Changes to a minibinder against an HMG box domain-containing protein

The target was an HMG box domain-containing protein from Diversispora.

Target sequence, possibly a single domain of the protein: MDLQTRANNLLINLNIHPPPNIENVINSKNFKKSSRRHGNYTGFKLLRFNVANKSKLLGENNPFIISKISNFLWENSTKREKSEYIDLAKRIKALLRNKKMTIP

Starting binder sequence: NEEEELEREIEELRREYERVQNEISRIARAIEALSGSGSEEKKALKREKDRLFNEAMKIKIRLQRRKRELAEAQQ

Computed backbone of the complex, before any changes:
């Protein structure tokens, strides 16, 4: 199955608005691993994180496919929808700074 | 009212999505009819199918958005 067909199958099954709860993000294993590598999150990175998690549940782990879908979904999101992810990123940054959270 | 307008837009988007999906199916059958024949014609049909699929997904995204807005208006 080629990469385009795999990406199409994911797009049919994904609904990533609204973003996930802040607790679900900060307590996830994949977020804790990613946060150890860089401390900055943008709205797009959180959308990509949500896409990656849902794609994994559907059996897709290819990072190029996940990035392609994330770009498409971000490009087709409204200002409000993007703002929800951007606001989530701001809340996460504030939480991590205030608690000095080190995610193993 | 706002709810009635959203319901009309949702139905219009459903019909548009259905029309695009029917066209994708017609192209998929045309591709199958060309099995084992000239790769250029088959490639062109595959590109058109991909273009239509992207259109369908944009419609799906708009449909999901309107449904969320309807749910919010009903709160």
């Amino acid at each position: 199955m080629d990469l385009q067909t795999r990406a199409n199958n994911l797009l049919i099954n994904l609904n990533i608005h609204p973003p996930p709860n802040i607790e679900n993000v900060i307590n996830s294993k994949n977020f804790k691993k990613s946060s150890r590598r860089h401390g900055n999150y943008t709205g797009f990175k959180l959308l990509r994180f949500n896409v990656a998690n849902k794609s994994k549940l559907l059996g897709e782990n290819n990072p190029f496919i996940i990035s392609k879908i994330s770009n498409f979904l971000w490009e087709n999101s409204t200002k409000r929808e993007k703002s929800e992810y951007i606001d989530l990123a701001k809340r996460i940054k504030a939480l991590l700074r205030n608690k000095k959270m080190t995610i193993p | 009212n706002e709810e009635e307008e959203l319901e009309r837009e949702i139905e219009e988007l459903r019909r548009e999505y259905e029309r695009v999906q029917n066209e994708i199916s017609r192209i998929a059958r045309a591709i199958e009819a060309l099995s084992g024949s000239g790769s250029e014609e088959k490639k062109a049909l595959k590109r058109e199918k991909d273009r239509l699929f992207n259109e369908a997904m944009k419609i799906k995204i708009r449909l999901q958005r309107r449904k969320r807005e309807l749910a919010e208006a009903q709160q």

All structures and outcomes described here were computed, by predicting each complex and assessing its interface, and none was measured.

1. The first change was I61Y, in the binder's second helix, where Ile61 lay against the target's Phe72 and Leu73. The predicted outcome for binding was a large decline, and the starting design remained the parent. No reliable bound structure emerged, but tyrosine may have been too bulky or too polar for this hydrophobic patch.

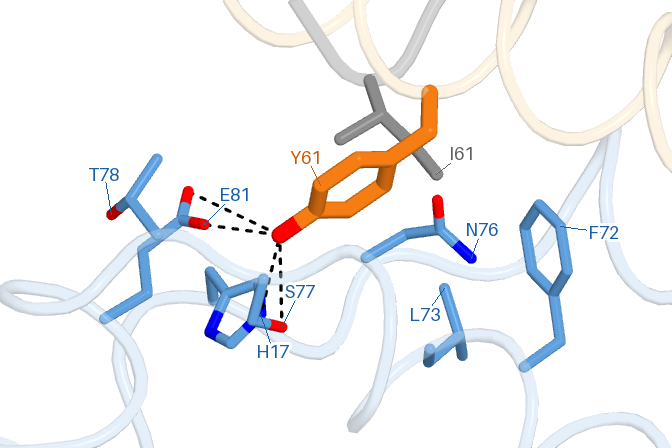
I61Y near target Phe72 and Leu73, with the old side chain in gray, the new one in orange and target residues in blue. These views use one predicted model apiece and draw its polar contacts as dashes; some don't hold up in repeat predictions, and the text doesn't count them.

2. K58E reversed the charge of a second-helix lysine that rested on the target's Phe72 and Asn76. Predicted binding suffered badly, and the parent was kept. The variant could not be placed on the target with confidence. Lys58 had formed no salt bridge with the target, so its contacts offered no simple explanation.

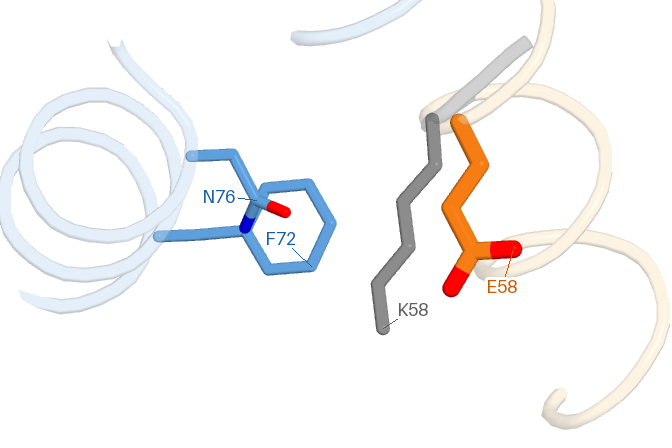
K58E beside target Phe72 and Asn76.

3. R65H replaced a second-helix arginine that touched the target's Thr78, hydrogen-bonded to its Asn76 backbone and formed a salt bridge with its Glu81. In this binder, the change greatly impaired modelled binding and was dropped. The bound arrangement became uncertain, plausibly because histidine is shorter and mostly uncharged.

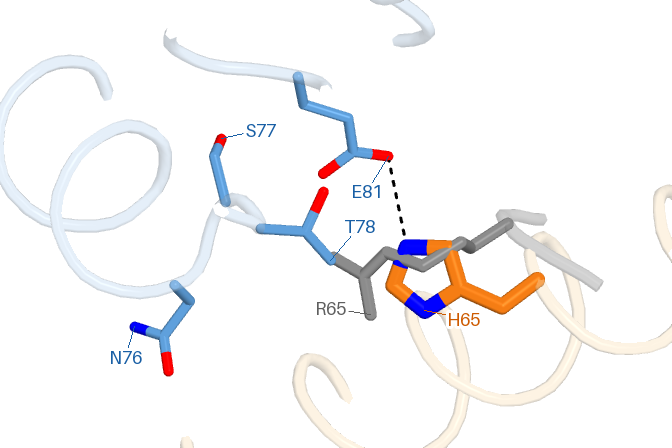
R65H among target Asn76, Thr78 and Glu81.

4. K58F put an aromatic ring where the binder's lysine met the target's Phe72 and Asn76. For predicted binding this was harmful, and the parent stood. Phe58 touched the same residues. Elsewhere, binder Tyr17 reached target Ile12, but binder Phe53 and Met57 lost contact with target Leu11 and Ile12, respectively. The rigid ring may have disturbed how the helix sat.

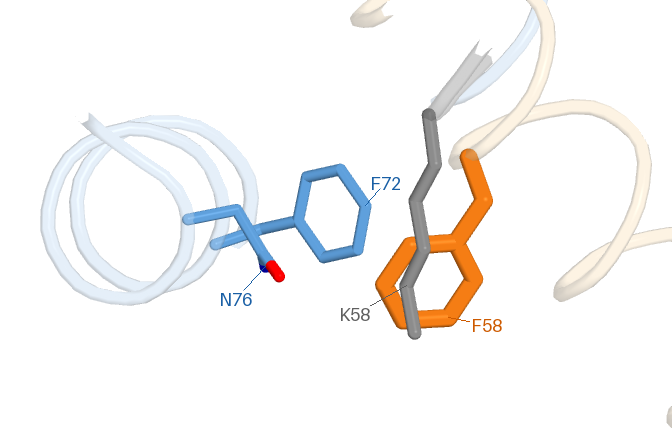
K58F beside target Phe72 and Asn76.

5. Q64T shortened a second-helix glutamine that leaned on the target's Asn15. The change was estimated to diminish binding sharply and was discarded. Thr64 only grazed Asn15, and binder Phe53 parted from target Leu11. These modest losses did not readily explain so large a decline.

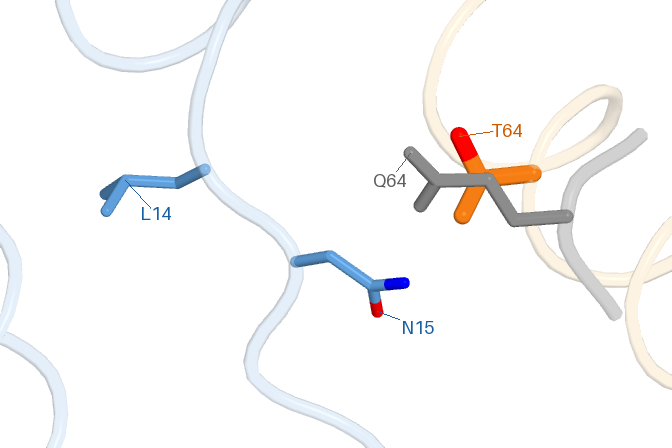
Q64T next to target Leu14 and Asn15.

6. R68Y removed a second-helix arginine that lay on the target's Pro18 and formed a salt bridge with its Glu84, though close to its like-charged Arg80. The variant was predicted to bind far less strongly than the parent, which was retained. It gave no dependable complex. Losing the attraction to Glu84 may have outweighed any relief from repulsion.

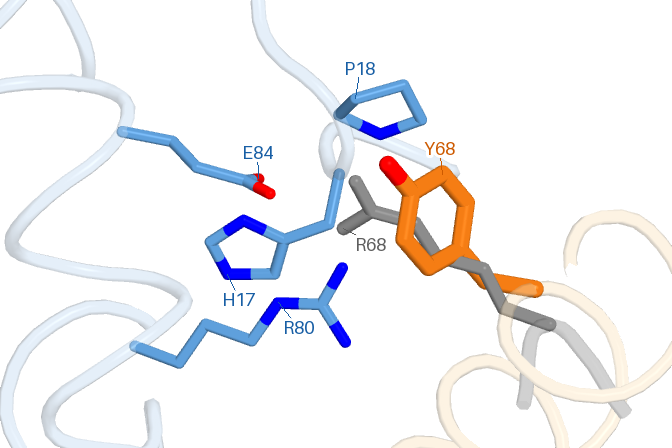
R68Y near target Pro18, Arg80 and Glu84.

7. R65N put a small amide in place of the binder arginine that engaged the target's Asn76, Thr78 and Glu81. The computed outcome was a steep decline in binding, so Arg65 stayed. As with histidine, no convincing placement was found, suggesting that this site needed arginine's reach, its charge or both.

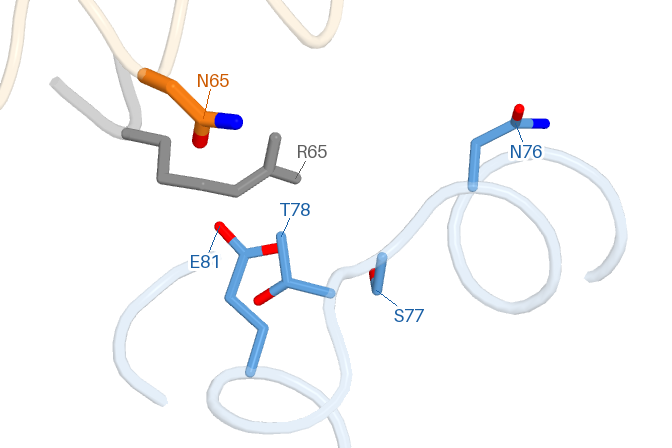
R65N among target Asn76, Thr78 and Glu81.

8. F53Q exchanged a second-helix phenylalanine, which covered the target's Asn8, Leu11 and Ile12, for glutamine. Predicted binding improved, and this variant became the parent. Gln53 hydrogen-bonded to target Thr5 and lay against Asn8, with which it also shared a backbone hydrogen bond. Binder Asn54 gained a hydrogen bond to target Gln4, and binder Met57 traded Ile12 for Asn8. An amide probably suited this polar edge better than a ring. There were apparent costs: binder Lys58 left target Asn76, binder Lys60 lost its bond to the Ile12 backbone, and binder Asp50 approached the target's like-charged Asp2.

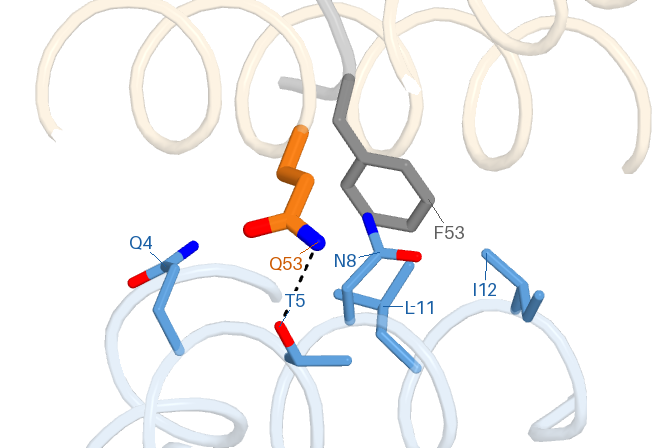
F53Q near target Thr5, Asn8, Leu11 and Ile12.

9. N54T replaced the second-helix asparagine that now hydrogen-bonded to the target's Gln4. Introduced into the new parent, it had essentially no effect on predicted binding and was not kept. Thr54 rested on target Phe72 instead, so a packing contact may have compensated for the polar one.

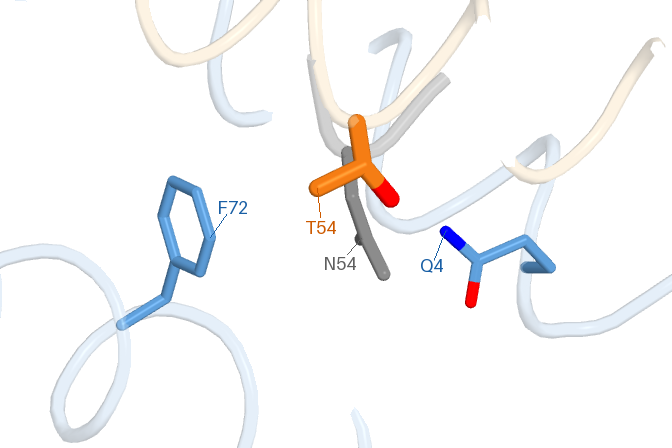
N54T with target Gln4 and Phe72.

10. K60H altered a second-helix lysine lying against the target's Ile12. For modelled binding it was inconsequential, and the parent stood. His60 touched target Leu11 and Ile12 and hydrogen-bonded to the latter's backbone. Meanwhile, binder Gln64 lost a hydrogen bond to the target's Leu14 backbone, and binder Arg68 shifted from target Pro18 and Arg80 toward His17 and a salt bridge with Glu81. Gains and losses may have cancelled.

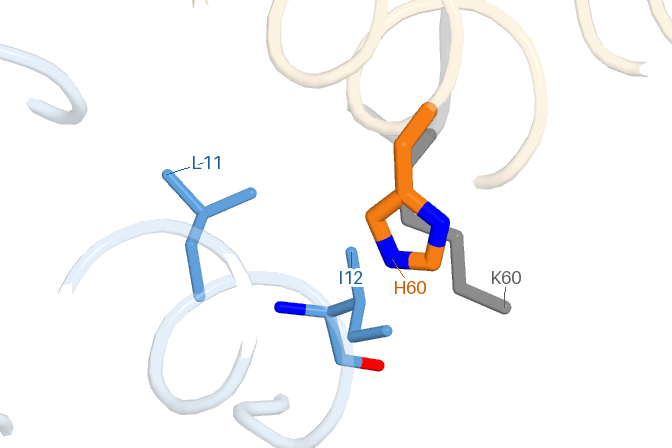
K60H beside target Leu11 and Ile12.

11. A56H enlarged a second-helix alanine that scarcely reached the target's Asn8. The change was estimated to boost binding, and the F53Q/A56H variant became the parent. His56 hydrogen-bonded to Asn8 and settled against target Ile12. Binder Gln64 also touched target Asn15 again, and binder Asp50 no longer sat near target Asp2. Histidine probably filled unused space, offering a nitrogen to the polar neighbour and a ring to the hydrophobic one.

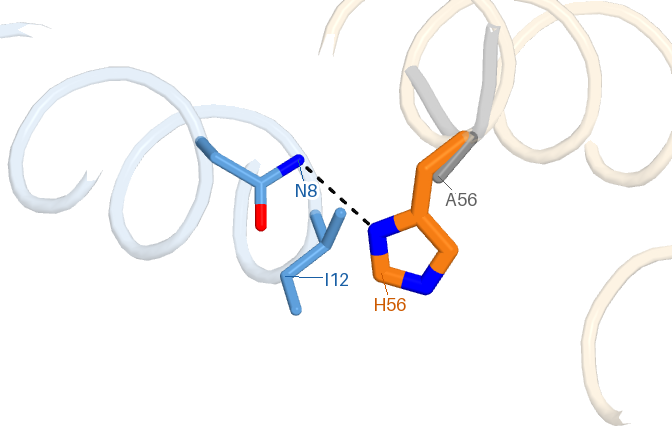
A56H beside target Asn8 and Ile12.

12. Q64L replaced the binder glutamine that touched the target's Asn15 and hydrogen-bonded to its Leu14 backbone. The variant was expected to bind about as strongly as the parent and was not adopted. Leu64 kept the Asn15 contact without the hydrogen bond, suggesting that this bond contributed little.

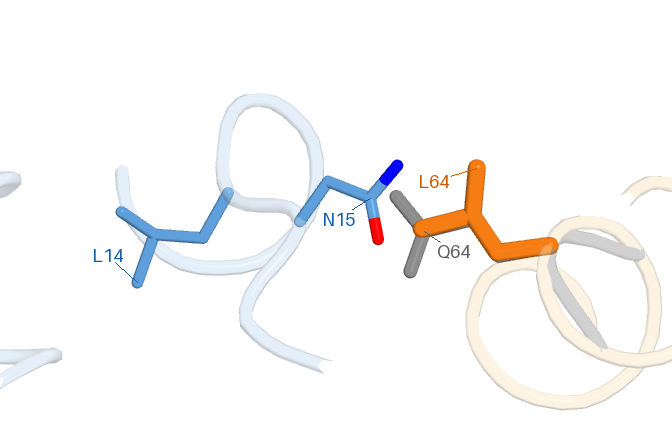
Q64L next to target Leu14 and Asn15.

13. E12R reversed a charge on the binder's first helix, where Glu12 had no consistent contact with the target. The predicted outcome was no real change in binding, and the parent was kept. Arg12 found no lasting partner either, probably being too far from the interface, although binder Asp50 again lay near target Asp2.

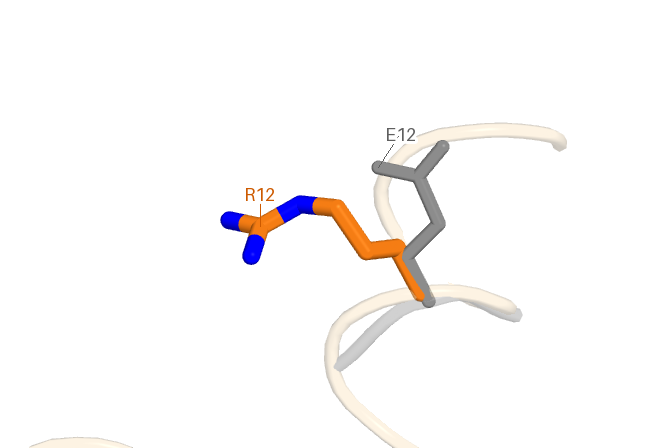
E12R, with no target residue close enough to be drawn.

14. R65H was tried again in the F53Q/A56H parent, where Arg65 still engaged the target's Asn76, Thr78 and Glu81. Predicted binding suffered, and arginine stayed. His65 touched Thr78 but lost the Asn76 backbone bond and made a hydrogen bond to Glu81 in place of the salt bridge. Binder Asn54 and Gln64 also stopped packing against target Phe72 and Asn15, respectively. This again pointed to a need for length and positive charge.

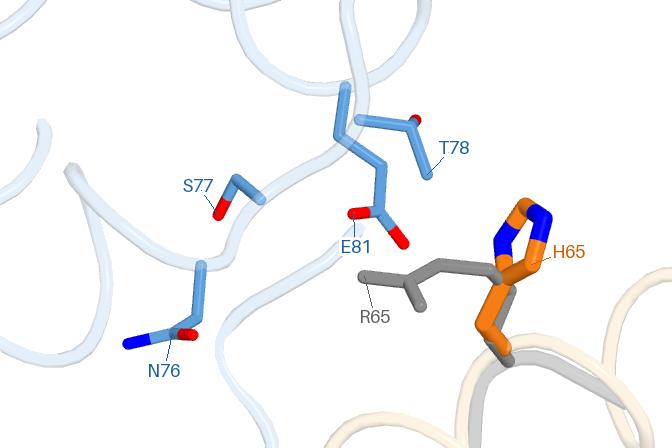
R65H with target Asn76, Ser77, Thr78 and Glu81.

15. D50S removed the charge of a second-helix aspartate that only brushed the target's Gln4. In this binder it had no appreciable effect on computed binding and was set aside. Ser50 made equally faint contact, as would fit a position on the rim of the interface.

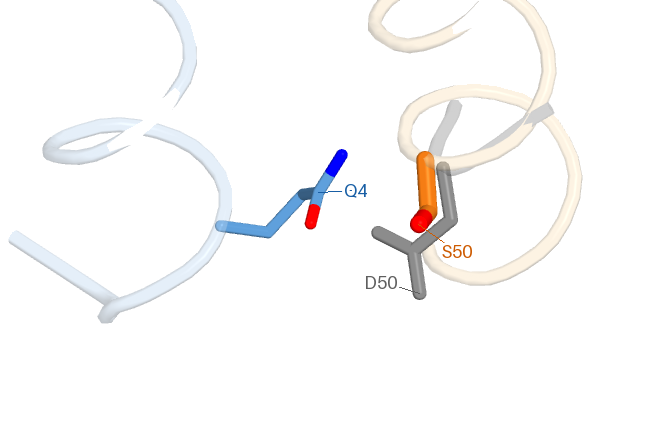
D50S near target Gln4.

16. I61V trimmed the binder isoleucine nestled among the target's Leu11, Phe72 and Leu73. For predicted binding it made little difference, and Ile61 was retained. Val61 only skimmed those residues and target Asn76. Binder Lys60 and Arg65 gained packing against target Leu11 and Glu81, respectively, while binder Asn54 left Phe72. The patch seemed to tolerate a slightly smaller aliphatic residue far better than tyrosine.

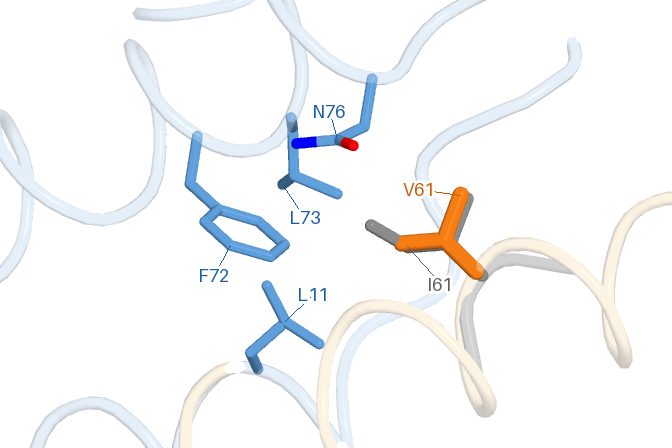
I61V among target Leu11, Phe72, Leu73 and Asn76.

17. Q64V put a short, branched side chain where the binder's glutamine met the target's Leu14 backbone and Asn15. It was estimated to leave binding about unchanged, and the parent stood. Val64 hardly reached Asn15, much like threonine earlier, so neither branching nor that lost contact alone explained the Q64T result. The hydroxyl or the different parent may have mattered.

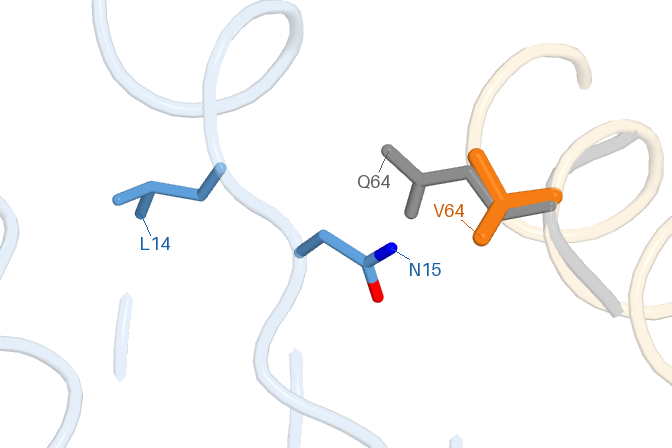
Q64V next to target Leu14 and Asn15.

18. D50N swapped the binder aspartate at the fringe of the target's Gln4 for its neutral amide. The variant was predicted to bind about as strongly as the parent and was not carried forward. Asn50 made fuller contact with Gln4, which apparently counted for little at the rim.

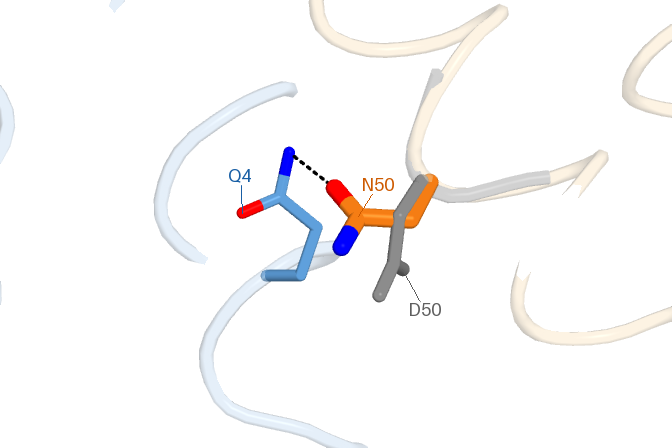
D50N near target Gln4.

The best design overall was F53Q/A56H, which had a confidently modelled interface and was predicted to bind far better than the starting design.

Final binder sequence: NEEEELEREIEELRREYERVQNEISRIARAIEALSGSGSEEKKALKREKDRLQNEHMKIKIRLQRRKRELAEAQQ

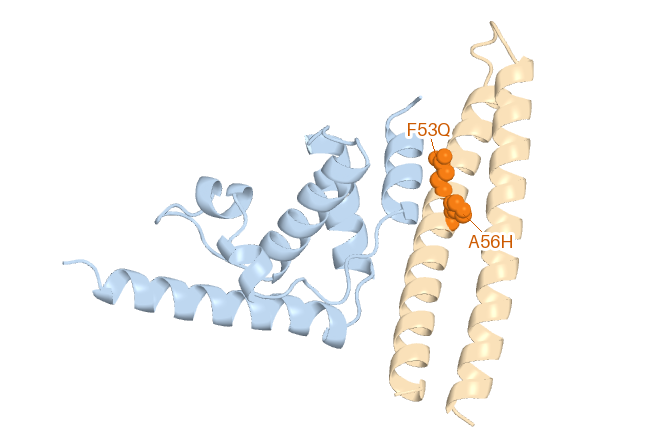
The whole final complex, with the target in pale blue, the binder in pale orange and the F53Q/A56H side chains as orange spheres.

For this target, the predictions favored a binder whose second helix matched polar, hydrophobic and charged regions in turn. Near the target's Thr5 and Asn8, they preferred hydrogen-bonding side chains with enough reach, Gln53 and His56, each of which helped when added. In the middle, binder Met57 and an aliphatic residue at 61, isoleucine or valine, faced the patch around target Leu11 and Phe72, with lysine preferred alongside at 58. Farther along, the predictions favored long, positive side chains at 65 and 68 to meet target Glu81 and Glu84. Binder Glu72 paired with target Arg80, though, like Met57, it was never varied.

Binder positions 12, 50, 54 and 60 tolerated the changes tried without predicted benefit, as did position 64 with leucine or valine. The predictions argued against tyrosine at 61 or 68, glutamate or phenylalanine at 58, shorter neutral residues at 65 and, at least in the starting design, threonine at 64.